# Minibinder variants against a Lachnospiraceae haloacid dehalogenase-like hydrolase

Target, a haloacid dehalogenase-like hydrolase: MQEKLKKIKVLFGDVDNTLLCLKMYNEAGKRIVGFEDANDWLKYNINNNAYIKCQAPRGVKNLIDDLHFNQGVKIYGLTECSNSFEYNSKYNRLRECYPGVFEHHGDLISTESRHKKVLIMKMIAERDGYNMDEIMFIDDSYTEIMEAFGAGILSMHTTEVMERFMK

Starting binder: MAKRKTKRVLLQLPDEDETFEVEIEKSALRGDPDAEVTVTSRPGDGPGIFIKIVDDDDDLDDEEVVRLLKIAFEAVLKRLKR

Predicted structure:
């Protein structure tokens, strides 16, 4: 593991429940994320900004800060957003939770199609000249993790990141 | 009328306030030098990077999707002269 981490030049991280810890319910017990109806999600987010109180999980933040500041690793958020308001809500909160890491809008990548995240990572790797063993991917979807693993990307589920990188 | 064999990608680059629609003939995925790639633009929803394949009818394999996205990015960058 440690030898593999030293090769990493770029990390892609999911936002929801990976880079930012979403709350499923507010203090009154009302559900605030995971709406099945996109219109309900849009209304909630416009009125409340679902990301404004999210926190970085400690193990994820430890990993990101170490890779970025001590190893010079480029960090991207790689997420699906329904609209520009959601995108900017995530971006602004990432800037707050990860000072010095997400400094440009290009550091957060949004997709609105059903294509696999591994394909976005491969495209960026080809563009920027990364080998597959220089890429790390963290996400809370086992399907996305397994697809990235099959491509030769160092892939960790969010829970494994927390287990390994909590101090 | 015979169906056009194109794919469309919506793309907005960082710090741009326009969304670009790139229409790519599928023969471009095989490297055909005569394949047409057309870029049009419209106002964006705000800053950020957004990537969407519009005609997601599941007729491309994974390598073709990667190549499609690369072609779309290169076409937009050429239009922006970057």
């Amino acid at each position: 593991m440690q030898e593999k981490l030293k090769k990493i030049k770029v990390l892609f991280g999911d936002v929801d429940n990976t880079l930012l810890c979403l709350k499923m319910y507010n203090e009154a017990g009302k559900r605030i994320v995971g709406f099945e109806d996109a219109n309900d999600w849009l209304k909630y987010n416009i009125n409340n900004n679902a990301y404004i109180k999210c926190q970085a999980p400690r193990g994820v933040k430890n990993l990101i800060d170490d890779l970025h500041f001590n190893q010079g690793v480029k960090i991207y958020g790689l997420t699906e957003c329904s609209n520009s308001f959601e995108y900017n809500s995530k971006y602004n909160r990432l800037r707050e939770c990860y000072p010095g890491v997400f400094e440009h809008h290009g550091d957060l990548i949004s997709t609105e199609s059903r294509h696999k995240k591994v394909l976005i990572m491969k495209m960026i790797a080809e563009r920027d000249g990364y080998n597959m063993d220089e890429i790390m991917f963290i996400d809370d979807s086992y399907t996305e993790i397994m697809e990235a693993f099959g491509a030769g990307i160092l892939s960790m589920h969010t829970t494994e990141v927390m287990e390994r990188f909590m101090k | 009328m015979a169906k056009r064999k194109t794919k469309r990608v919506l793309l907005q680059l960082p710090d741009e306030d326009e969304t670009f629609e790139v229409e790519i003939e599928k023969s471009a995925l095989r490297g055909d030098p005569d394949a047409e790639v057309t870029v049009t633009s419209r106002p964006g929803d705000g800053p950020g990077i957004f990537i969407k394949i519009v005609d997601d009818d599941d007729d491309l394999d994974d390598e073709e999707v990667v190549r499609l996205l690369k072609i779309a990015f290169e076409a937009v960058l050429k239009r922006l002269k970057r």

All structures and changes in binding described here were computed rather than measured.

## 1. D15T, D45N and V66G

Together, these mutations were predicted to impair binding, and no reliable pose emerged. In the parent, the starting binder, loop residue D15 grazed target H105, D45 made a backbone hydrogen bond to target S84, and helical V66 lay against target K122 and M123. Glycine removes that packing and tends to destabilize helices, a plausible but unisolated cause.

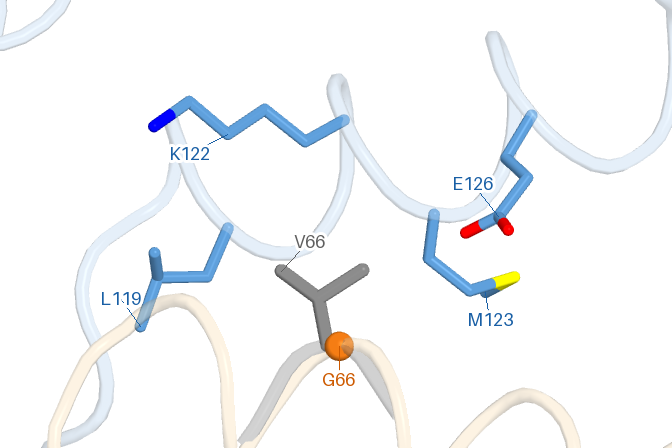
V66G overlaid on the parent's pose near K122 and M123, with the old side chain gray, the new orange and target residues blue. Throughout, dashed lines are the polar contacts of just the one model drawn; a bond that most other predictions lack is treated as absent in the text.

## 2. K52Y

K52Y left predicted binding about the same, and the parent was kept. Lysine and tyrosine at this position in binder strand 4 both rested against target E112, suggesting that the contact did not require a positive charge.

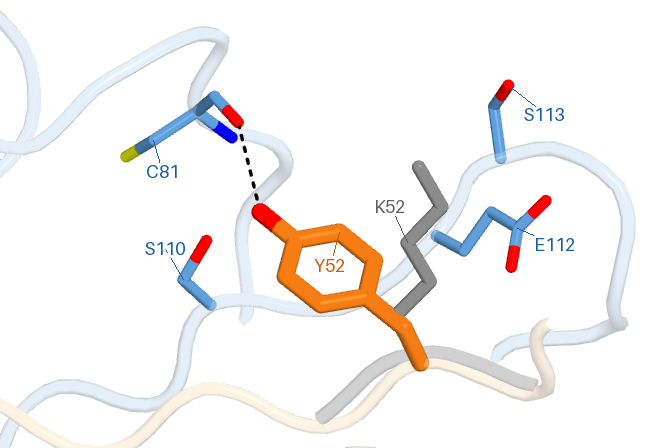
K52Y beside target S110, E112 and S113.

## 3. I49L, F50P and K52A

The calculation disfavored this variant, which could not be placed with confidence. Parent I49 had contacted target G106 and I109 and paired its backbone with target S110; F50 had touched target Y87 and S110, and K52 target E112. Proline lacks an amide hydrogen and suits strands poorly, so it may have disrupted the pairing.

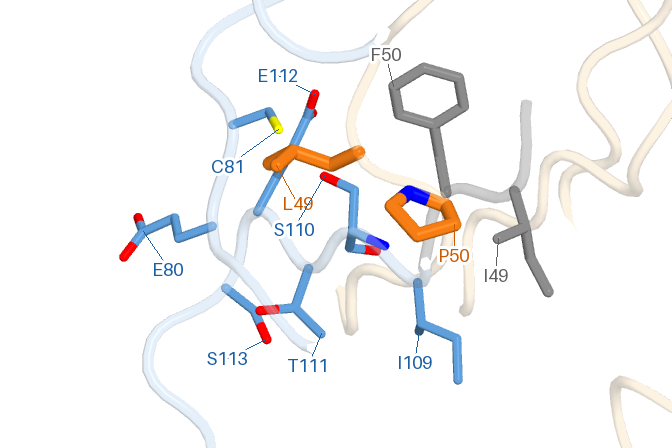
I49L and F50P overlaid on the parent's pose near target I109, S110 and T111.

## 4. I49E, F50L and I51L

These mutations were predicted to diminish binding and left the pose uncertain. Besides altering positions 49 and 50, they replaced binder I51, which had contacted target I120 and formed backbone hydrogen bonds with target S110 and E112. A charge beside nonpolar target I109, the lost aromatic ring or altered branching at 51 could each have contributed.

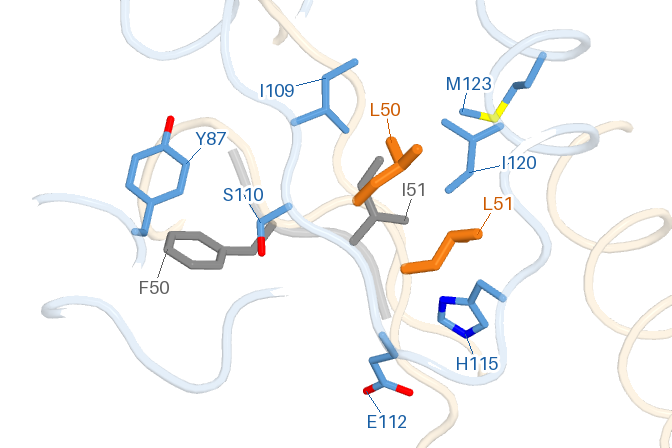
I51L and F50L near target Y87, I109 and I120.

## 5. D62R

D62R alone was predicted to impair binding, with no dependable pose. In binder helix 2, D62 had formed a salt bridge with target K116 and touched target L119. Reversing its charge probably replaced attraction to the lysine with repulsion.

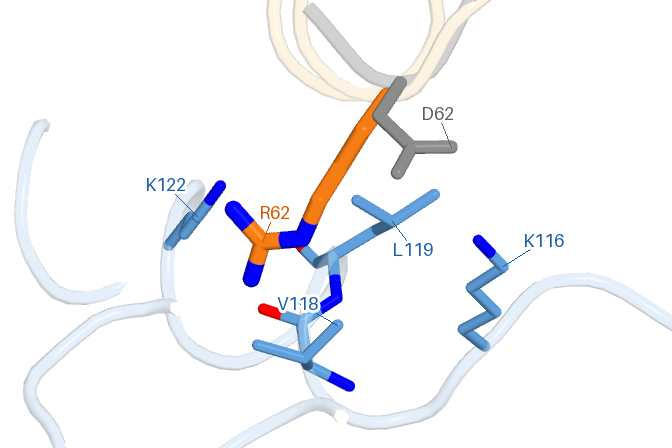
D62R overlaid on the parent's pose near target K116 and L119.

## 6. D45N

Predicted binding was essentially unchanged by D45N, and the parent stayed. The pose was uncertain, so the fate of the hydrogen bond to target S84 was unknown. This tentatively suggested that D45N alone did not explain variant 1.

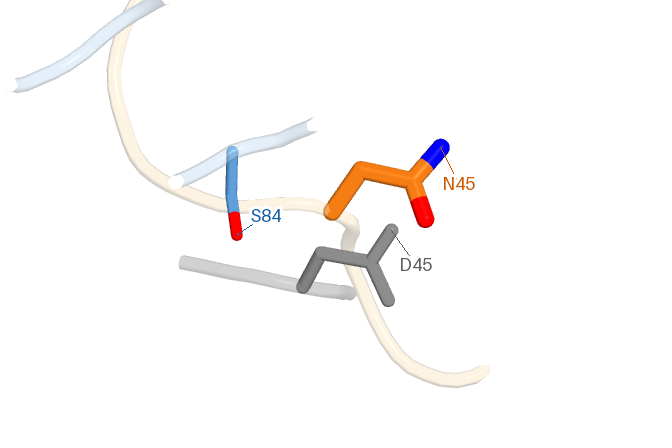
D45N beside target S84.

## 7. K70R

The calculation was indifferent to K70R, which was not retained. Arginine in binder helix 2 preserved the salt bridge to target E126, though not the lysine's packing against it, and binder K52 gained a salt bridge to target E112. Either positive side chain appeared adequate.

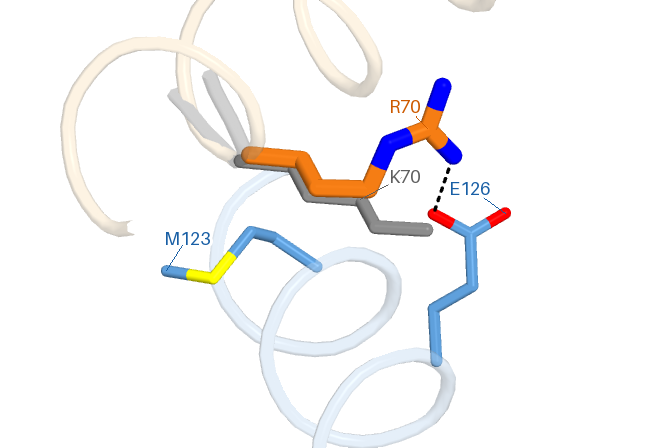
K70R near target M123 and E126.

## 8. F73I

F73I had little effect on predicted binding and was not adopted. In binder helix 2, phenylalanine had contacted target M123, whereas isoleucine reached both L119 and M123 in a shifted pose. Binder L13 gained target M123, and binder P14 exchanged target G106 for Y76 and I109. The links from binder D45 and P47 to target S84 and H105 disappeared, perhaps offsetting those gains.

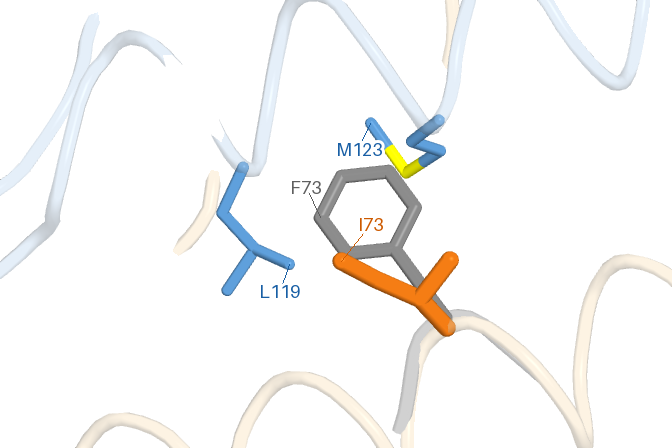
F73I near target L119 and M123, with the old binder overlaid on the new pose.

## 9. D45T

With D45T, predicted binding again matched the parent's approximately, and the parent remained. As with asparagine, the pose near target S84 was unreliable. Both results hinted that this binder loop position did not need its charge.

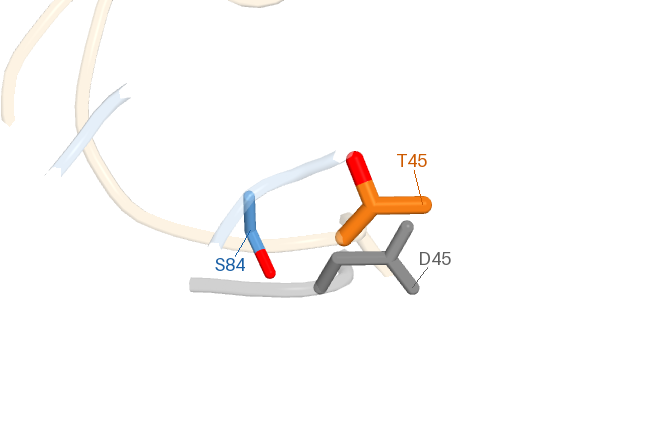
D45T beside target S84.

## 10. P14A, I51L and I53L

This combination was disfavored by the calculation and gave no trustworthy pose. Parent P14, I51 and I53 had contacted target G106, I120 and H115, respectively. Leucine favors strands less than isoleucine does, and I51L also appeared in variant 4, but neither variant isolated its effect.

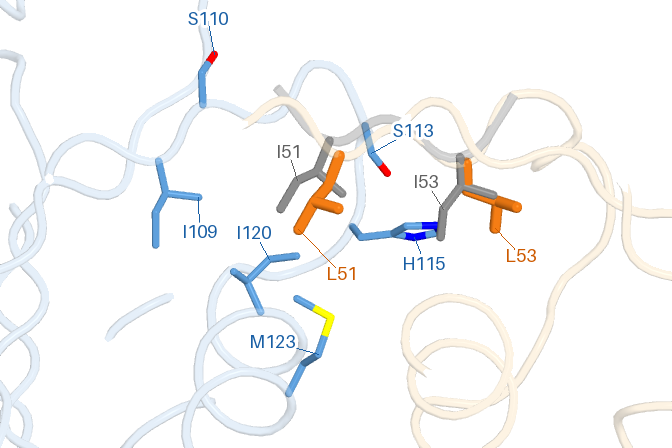
I51L and I53L near target I109, H115 and I120.

## 11. P14L

P14L was predicted to diminish binding, and the binder's placement became uncertain. The compact proline had sat against target G106. Leucine may have crowded that spot or loosened the binder loop that proline constrained.

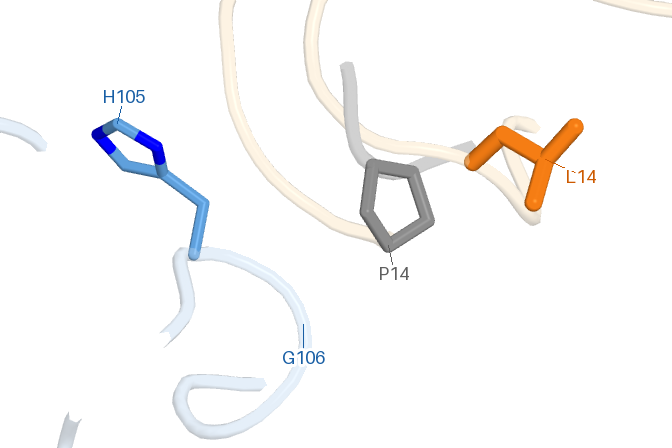
P14L near target H105 and G106.

## 12. K52A

K52A was roughly neutral in the calculation and was not carried forward. Alanine still touched target E112, while binder D56 lost its salt bridge to target R114. Position 52 thus seemed permissive, making K52A an unlikely sole cause of the decline in variant 3.

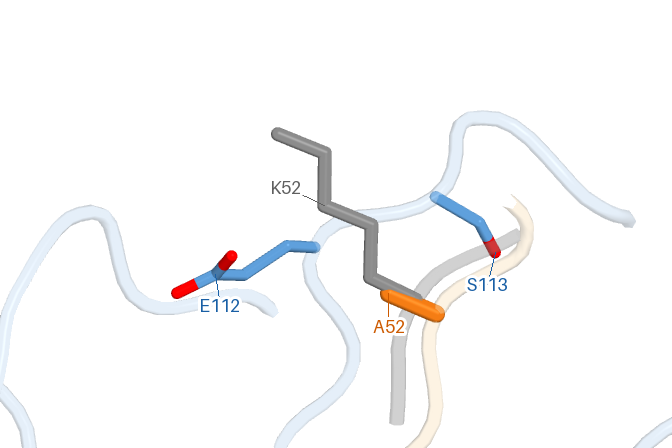
K52A beside target E112 and S113.

## 13. I24V, I49M and V66L

These mutations were predicted to boost binding greatly, and the variant became the parent. Binder M49 kept the contacts with target G106 and I109 and the pairing with target S110, and added a backbone hydrogen bond to target Y87. Binder L66 still met target K122 and M123, and binder D62 gained packing against target K116. Position 24, in binder strand 2, had no consistent target contact before or after. Methionine's flexibility and leucine's size and helix preference may have helped, but their contributions were not separated.

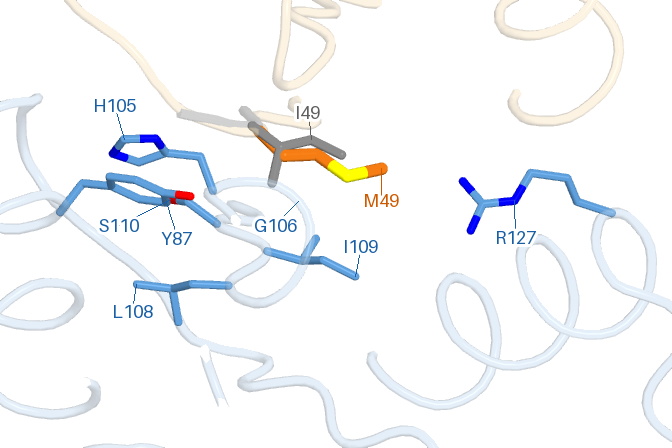
I49M among target Y87, G106, I109 and S110.

## 14. I51V

The calculation strongly disfavored I51V, and no convincing pose remained. In the new parent, I51 lay against target I109 and I120 while its backbone paired with target S110 and E112. Valine suits strands but is one carbon shorter, so it probably underfilled this hydrophobic site.

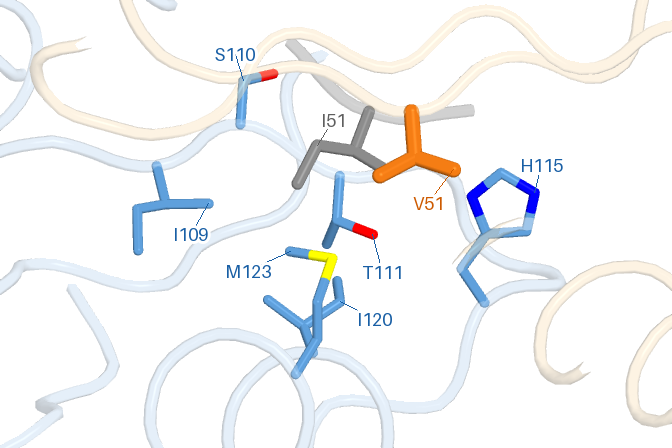
I51V near target I109, I120 and M123.

## 15. M49F

M49F was predicted to improve binding, and this variant became the parent. Phenylalanine retained methionine's interactions with target Y87, G106, I109 and S110. Binder L69 gained contact with target I120, and binder D45 lost its hydrogen bond to target S84. The ring may have filled the site more fully, although the contacts alone did not explain the gain.

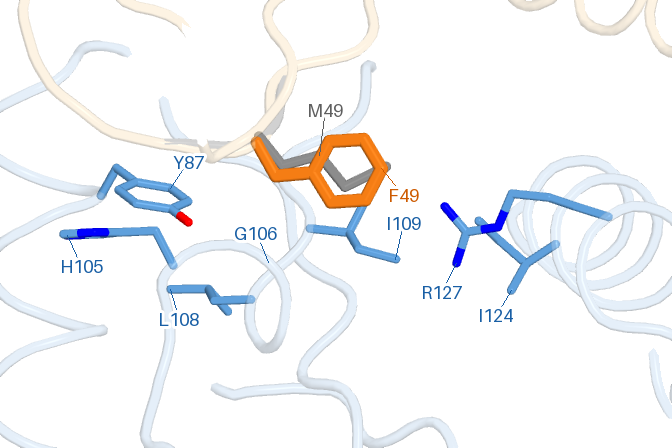
M49F among target Y87, G106 and I109.

## 16. P47S, I51N and L69Y

This variant was predicted to impair binding severely, and the parent was kept. Binder residue 47 traded contact with target H105 for a backbone hydrogen bond to target Y87. Binder N51 lost target I109, I120 and the S110 pairing, only brushing E112 and H115. Binder Y69 left target I120 for those same residues, hydrogen bonding to E112. In the shifted pose, binder P14 reached target I109, I124 and R127, while binder F49 lost target Y87, G106 and I109. Polar groups at the hydrophobic center probably displaced the strand, though no mutation was isolated.

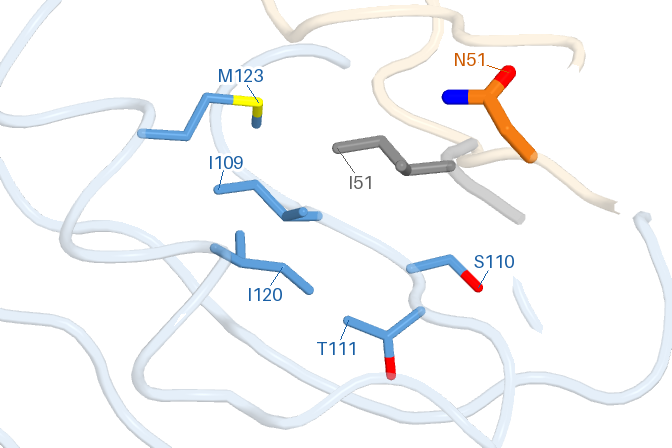
I51N near target I109, S110 and I120.

## Final design and target preferences

Variant 15 was the best overall, carrying I24V, I49F and V66L relative to the start. It was predicted to bind far better than the starting binder, with a confidently modelled interface.

Final binder: MAKRKTKRVLLQLPDEDETFEVEVEKSALRGDPDAEVTVTSRPGDGPGFFIKIVDDDDDLDDEEVLRLLKIAFEAVLKRLKR

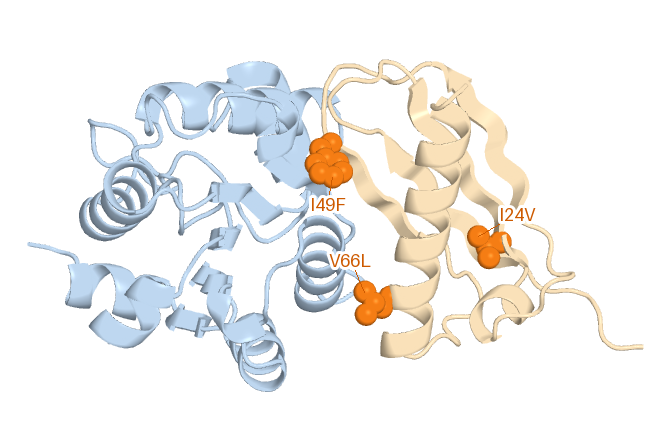
The final complex, with the target pale blue, the binder pale orange and side chains differing from the start as orange spheres.

The predictions favored a binder strand paired with the target backbone at S110 and lined with hydrophobic side chains. Binder position 49 did best with phenylalanine against target G106 and I109, and position 51 with isoleucine against target I109 and I120. Binder F50 and I53 flanked this site at target Y87 and H115.

Along binder helix 2, the favored design presented nonpolar V65, L66, L69 and F73 to the target surface spanning H115 to M123. These lay between complementary charges: aspartate at 62 for target K116, and lysine or arginine at 70 for target E126. Binder positions 52, 73 and, less certainly, 45 tolerated the substitutions tried.

The calculations argued against shortening binder I51, reversing the charge at 62 or replacing P14 with leucine. Proline or polar residues at binder positions 49 to 51, and glycine at 66, also appeared unfavorable, though only in combination with other mutations.